The target was an OsmC family peroxiredoxin from an Anaerolineales bacterium. The site ran along an exposed strand and the helix beside it, where a nanobody made contact mainly through CDR3 and CDR1.

Target sequence: MGFIGQNTRGGTVQMGEIDGQPGIAPMEMLLLGLAGCTGVDVAHILRKKRAHLDDLEITVRAWRADQHPKVYVEIEIQYLLWGDLKPKDVEQAIQLSEEKYCSASAMLGKTAKIHSTYKILPPEERTQ

Starting nanobody: QVQLVESGGGLVQAGGSLRLSCAASGRTSSIYYMGWFRQAPGKEREIVGAIYWEDGSAYYADSVRGRVTISRDYAQNTVYLQMNSLKPEDTAVYYCAAGSALTVSRRGIPIQWDYWGQGTQVTVSS

Co-folded model of the target and the binder:
Amino acid sequence: MGFIGQNTRGGTVQMGEIDGQPGIAPMEMLLLGLAGCTGVDVAHILRKKRAHLDDLEITVRAWRADQHPKVYVEIEIQYLLWGDLKPKDVEQAIQLSEEKYCSASAMLGKTAKIHSTYKILPPEERTQ
Amino acid sequence: QVQLVESGGGLVQAGGSLRLSCAASGRTSSIYYMGWFRQAPGKEREIVGAIYWEDGSAYYADSVRGRVTISRDYAQNTVYLQMNSLKPEDTAVYYCAAGSALTVSRRGIPIQWDYWGQGTQVTVSS
Repeated sequence: MGFIGQNTRGGTVQMGEIDGQPGIAPMEMLLLGLAGCTGVDVAHILRKKRAHLDDLEITVRAWRADQHPKVYVEIEIQYLLWGDLKPKDVEQAIQLSEEKYCSASAMLGKTAKIHSTYKILPPEERTQ
Repeated sequence: QVQLVESGGGLVQAGGSLRLSCAASGRTSSIYYMGWFRQAPGKEREIVGAIYWEDGSAYYADSVRGRVTISRDYAQNTVYLQMNSLKPEDTAVYYCAAGSALTVSRRGIPIQWDYWGQGTQVTVSS
């Protein structure tokens, strides 16, 4: 069974399959929410540091407990950042997000160990 | 953290059928989708199809649509590729792959395939 989640501002998300179109599973939405939450933080903090962030991708992997309700017990977040960036600035941005600003990290971190890594990639041409 | 082992390859006559299996072991609770790829001699590796783990929905490449079926055994962490009406052009090494990553990006990206099996040879004779 699939669902359409919606808010009052016109945002929608498809949860599960509807009419042959794949959606995102409910438990995946928690991980994507975590990624989105910390991604916004990191981008914002780097902008305040006057860093030149060209693009950001966040990859999340997670592992569940063996017993029901099979909560997430380990989460790995990998940040890929394109730009002319200093490692120290990226590390500080991630740390501030995880320790202060990201509500999703705080919530999920009550039951899961959250590990973060990052990789800085050189700036790419704007057309790519 | 995840190991994939393919089986079921071999020699088959044109027009015949073959079923490949791929068993996943290790920390498999992280798998979100599994799929099949193939690589013929002198060609690039190409996707055959994929299955999403939670709901079992499947996708197929146009080159094989209507001749293959991907299914899964959720309890055994195993995905199958049923191939029918085989042609000599289907001769290739077939690879199982799995993805464990969910990605958030500003522009969308292709599905990531984190784990790969060693491959199983399928040879279709005329």

Residues are numbered sequentially along each chain, without an antibody numbering scheme. Every structure and binding outcome here was computed, and none was measured in an experiment. Each trial applied one or more replacements to the best design so far.

The first trial was V104S/Q112D, in CDR3. The binder's Val104 rested against target Leu32 and Ala35 and shared a backbone hydrogen bond with Ile58, while binder Gln112 only grazed the strand. The pair underperformed in silico. Ser104 kept the backbone bond but lost the helix contacts, and Asp112 found no lasting partner. Lost hydrophobic packing was a plausible cost, though neither replacement was tested alone.

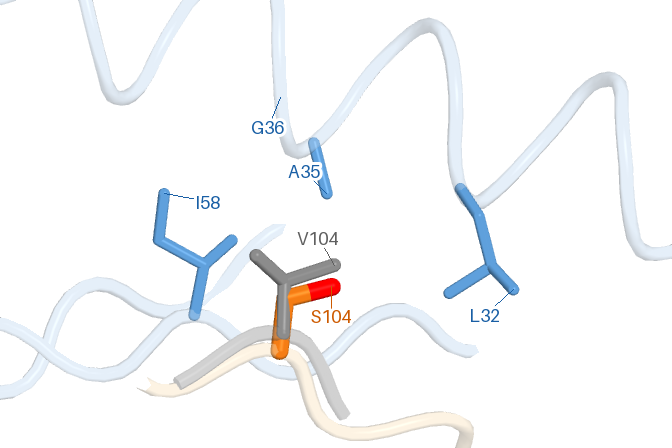
V104S beside target Leu32, Ala35 and Ile58, with the old side chain gray, the new one orange and target residues blue. Dashes in these pictures mark polar contacts in a single prediction; the discussion ignores those that don't recur across predictions.

Next, S105I changed a small CDR3 serine that lay against target Glu57. By the model, this design was far less likely to bind. It could not be placed reliably on the target, so the reason was uncertain, but a branched, oily side chain may have fitted poorly beside the glutamate.

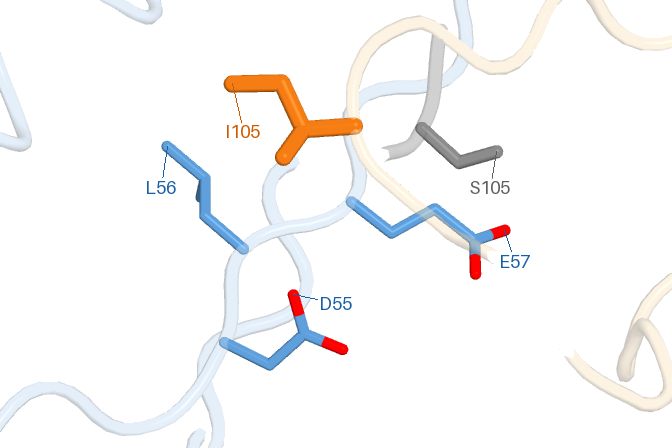
S105I near target Asp55, Leu56 and Glu57.

E54D/D55A/L102M spanned two loops. In CDR2, Glu54 had no stable contact and Asp55 sat near the like-charged target Glu17. In CDR3, Leu102 touched target Glu28 and Leu31 and paired backbones with Val60. The calculation disfavored the combination. Yet binder Asp54 gained a salt bridge to target Arg64, Ala55 removed the repulsion, and Met102 additionally reached target Leu32. These contacts did not explain the result.

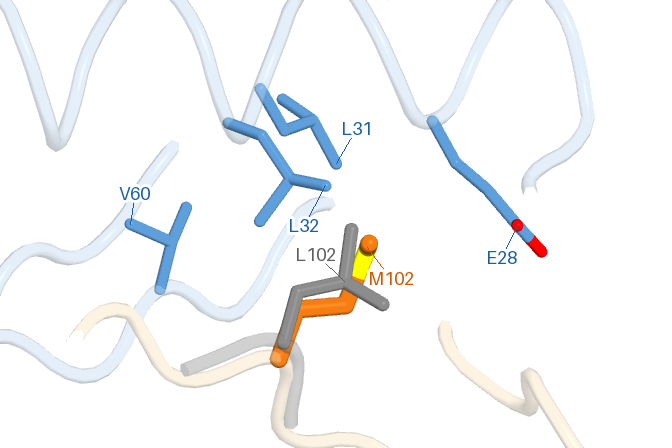
L102M among target Glu28, Leu31, Leu32 and Val60.

S29A/V104W/I109Q revisited the helix-facing Val104, along with binder Ser29, hydrogen-bonded to the backbone of target Arg64, and binder Ile109, which leaned on target Glu57. The set was predicted to be harmless, with no real gain. Trp104 left target Leu32 and spread across Ala35, Gly36, Gly39, Leu56 and Ile58. Ala29 traded the hydrogen bond for contact with target Trp63, while Gln109 hydrogen-bonded to Glu57. Gains and losses may have cancelled, and the starting design stayed.

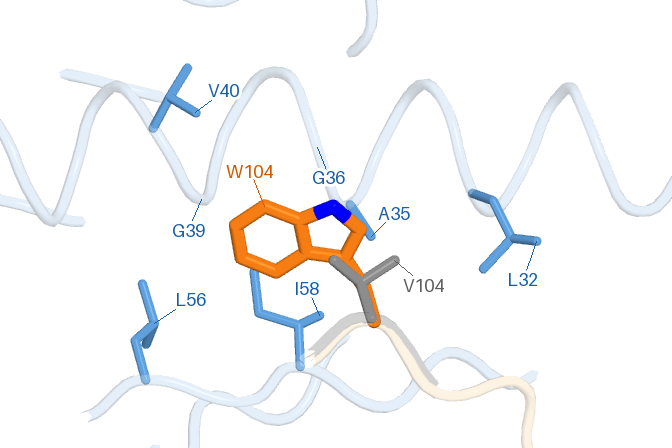
V104W with target Leu32, Ala35, Gly36, Gly39, Leu56 and Ile58.

L102T/S105E altered the CDR3 leucine on the target helix and the serine beside target Glu57. It was strongly disfavored, and no dependable binding arrangement emerged. Threonine offered less hydrophobic surface, and the new glutamate probably faced a like charge, so either could have contributed.

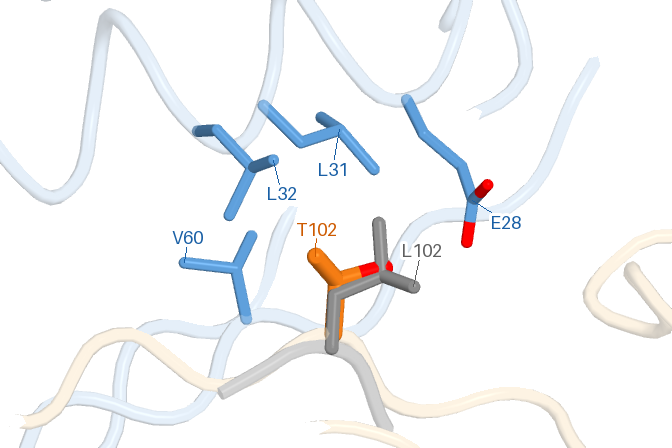
L102T alongside target Glu28, Leu31, Leu32 and Val60.

R27S/S105D changed that serine together with CDR1's Arg27, which lay against target Trp63 and formed a salt bridge with Glu74. This design underperformed badly in silico, again without a trustworthy placement. Losing the arginine's contacts and adding an acid near an acidic patch were both likely liabilities.

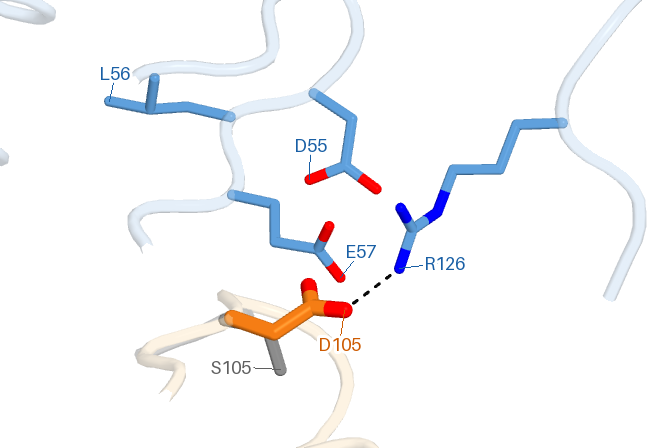
S105D near target Asp55, Glu57 and Arg126.

A101I/I109L involved two CDR3 residues over the strand, Ala101 touching target Arg61 and Ile109 touching target Glu57. The calculation favored the pair, which became the best design so far. Ile101 covered target Thr59 as well as Arg61, while Leu109 stayed on Glu57. Extra packing against the carbon-rich parts of those polar side chains may have helped, although the trial did not separate the replacements.

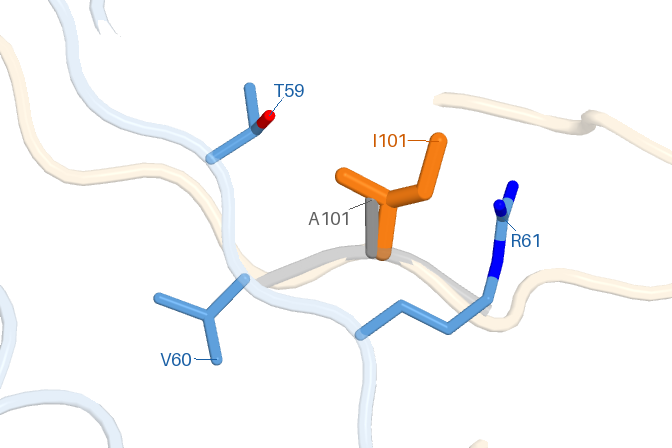
A101I over target Thr59, Val60 and Arg61.

On that background came S29D/S57A/Y59I. Binder Ser29 engaged target Arg64, and CDR2's Ser57 and Tyr59 touched target Glu17 and Pro22, respectively. The model rated the result much less likely to bind and gave no reliable picture of the complex. An aspartate near an arginine might have looked attractive, but disturbing contacts in two loops at once perhaps cost more.

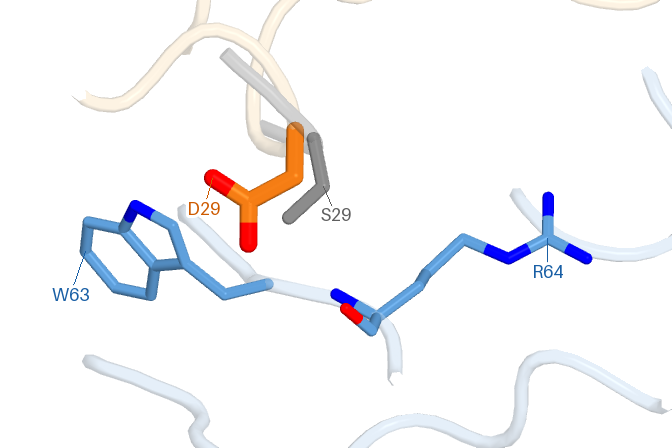
S29D beside target Trp63 and Arg64.

Y32F removed the hydroxyl from a CDR1 tyrosine lying against target Glu28 and Leu31. It was predicted to be helpful and was carried forward. Phe32 kept both partners, while binder Ser100 lost some packing against target Arg61. The contacts offered no clear explanation, though a less polar ring may have suited the surface around Leu31.

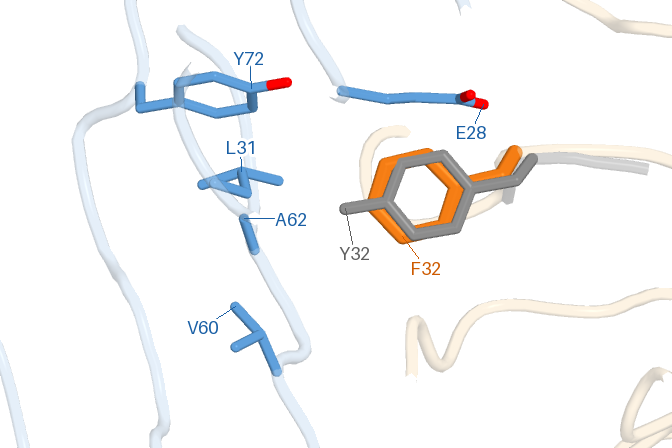
Y32F with target Glu28, Leu31, Val60, Ala62 and Tyr72.

V104Y/L109F put aromatic rings where the binder's valine met target Leu32 and Ala35 and its leucine met Glu57. The design performed about equally in silico and was not kept. Tyr104 touched target Ala35, Gly36 and Ile58 with its backbone bond intact, and Phe109 remained on Glu57. As with tryptophan, position 104 seemed to have room for a ring without clearly profiting from it.

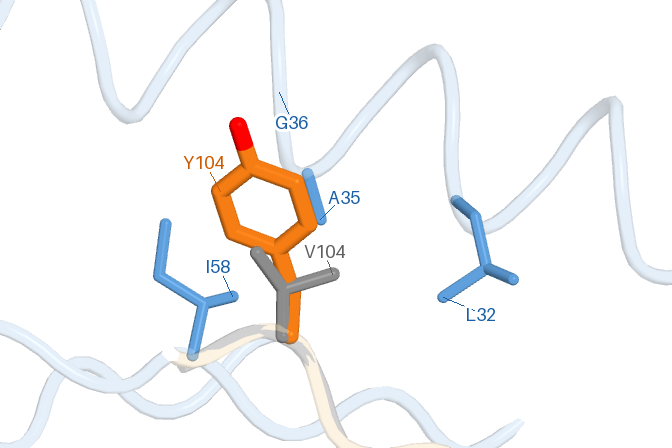
V104Y near target Leu32, Ala35, Gly36 and Ile58.

L102I reshaped the CDR3 leucine, which by then touched target Glu28, Leu31 and Leu32. Predicted binding was essentially unchanged, so leucine stayed. Ile102 lost Glu28 but held both target leucines and the backbone bond to Val60, suggesting that these mattered more. Binder Arg107 also lost its salt bridge to target Asp55, at no evident cost.

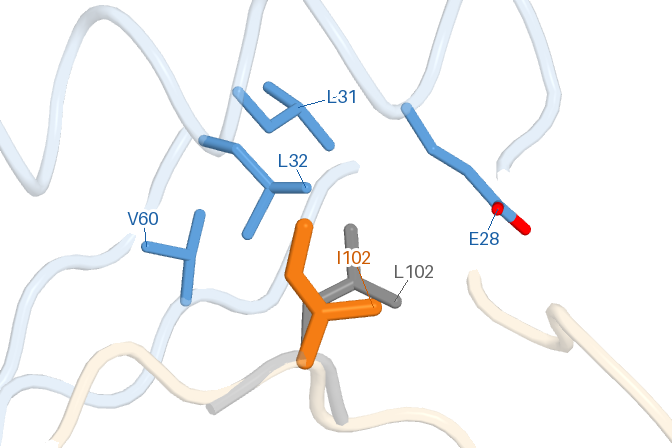
L102I among target Glu28, Leu31, Leu32 and Val60.

D114P replaced the CDR3 aspartate that formed a salt bridge with target Arg61. The calculation disfavored it. Proline made no lasting contact, and although binder Tyr115 picked up a hydrogen bond to Arg61, CDR1's Ser29 and Phe32 lost target Arg64 and Glu28, respectively. The missing charge pair, proline's rigid backbone, or both probably unsettled the interface.

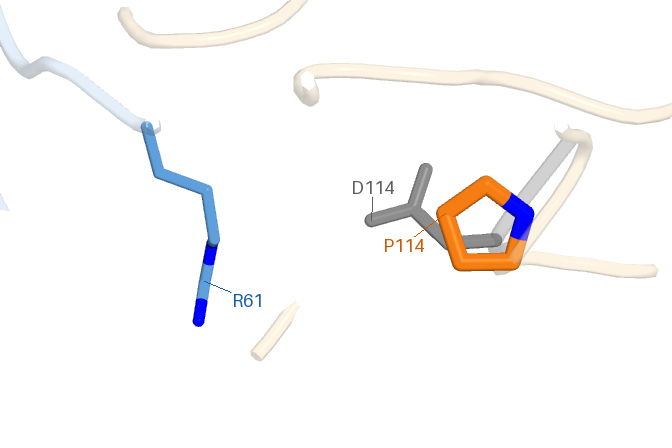
D114P beside target Arg61.

R27V/S100I exchanged the binder arginine on target Trp63 and Glu74, and a CDR3 serine hydrogen-bonded to target Arg61. This design was less likely to bind, by the model. Val27 held neither partner, and Ile100 touched Arg61 without the hydrogen bond. Binder Ser29 and Ser30 also rearranged along the strand. Hydrophobic side chains appeared to be poor substitutes for these polar interactions, though the share of each was unknown.

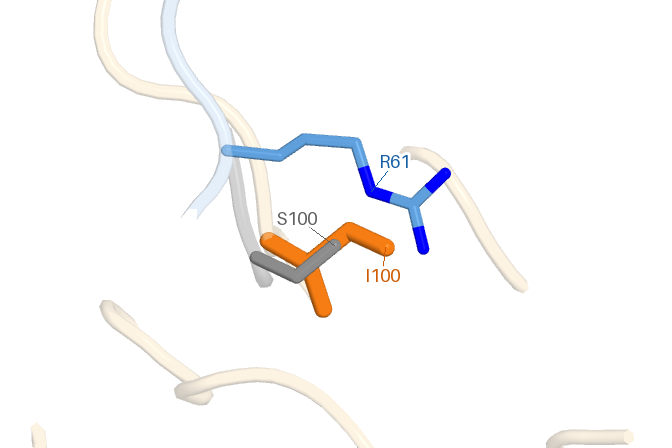
S100I next to target Arg61.

T103R/G108P/Q112I changed three lightly engaged CDR3 residues. Thr103 just brushed target Leu32, Ile58 and Thr59, and the others had no consistent partner. The trio outperformed the best design so far in silico and took its place. Arg103 formed a salt bridge with target Glu57, while Pro108 and Ile112 made no steady contact. The charge pair was an appealing explanation, but proline might also have stiffened the loop usefully.

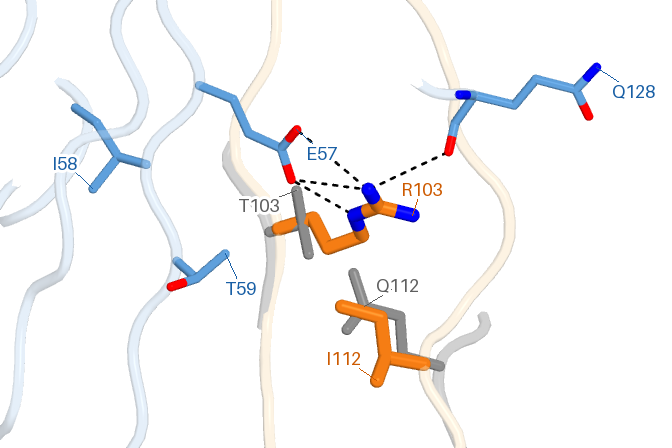
T103R and Q112I with target Glu57, Ile58, Thr59 and Gln128.

In D55S/S100Q/S105Y, the binder's original Asp55 skimmed target Gly16 and Glu17, its Ser100 hydrogen-bonded to target Arg61, and its Ser105 lay against target Glu57. The set was predicted to be very harmful. Ser55 had no partner, Gln100 lost the hydrogen bond, and Tyr105 still touched Glu57, while the CDR1 serines shifted. Bulk at position 105 may have contributed, consistent with S105I, but so may the lost bond.

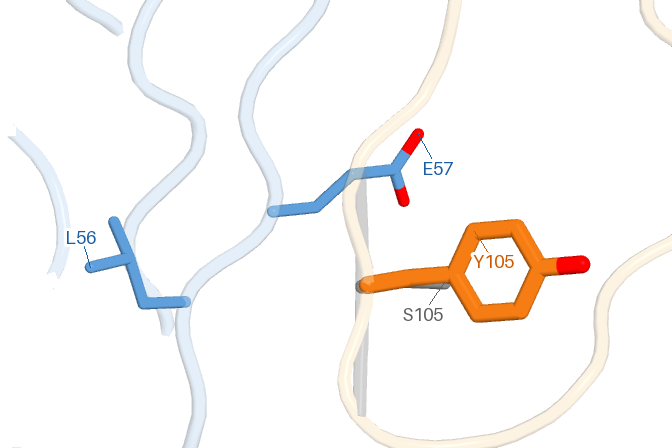
S105Y beside target Leu56 and Glu57.

The best design overall carried Y32F/A101I/T103R/G108P/I109L/Q112I. By the model, it was far more likely to bind than the starting nanobody, and its interface was predicted with confidence.

Final nanobody: QVQLVESGGGLVQAGGSLRLSCAASGRTSSIFYMGWFRQAPGKEREIVGAIYWEDGSAYYADSVRGRVTISRDYAQNTVYLQMNSLKPEDTAVYYCAAGSILRVSRRPLPIIWDYWGQGTQVTVSS

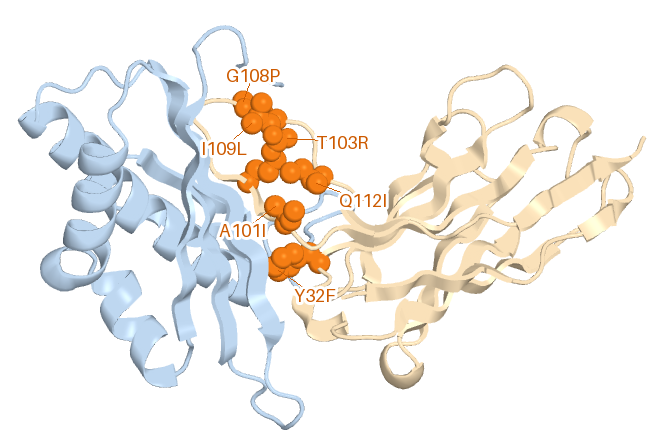
The final complex, with the target pale blue, the binder pale orange and side chains that differ from the start as orange spheres.

Against this target, the predictions favored a CDR3 laid along the exposed strand, with binder positions 102 and 104 pairing backbones with target Val60 and Ile58. Both suited hydrophobic side chains facing the helix: leucine or isoleucine at 102, and valine at 104, where aromatics seemed tolerable. Phenylalanine was preferred to tyrosine at binder position 32, and Ile101 with Leu109 was favored as a pair.

Around that core, the predictions favored complementary charges, with binder Arg27 meeting target Glu74, binder Arg103 meeting target Glu57, and binder Asp114 meeting target Arg61. They also favored keeping small serines at binder positions 100 and 105. Designs that removed the salt bridges at 27 or 114, or put small polar residues at 102 or 104, were disfavored, though mostly in combination with other replacements. The clearest change to avoid was replacing Ser105 with a bulky or acidic residue, since every design that did so was predicted to be far less likely to bind.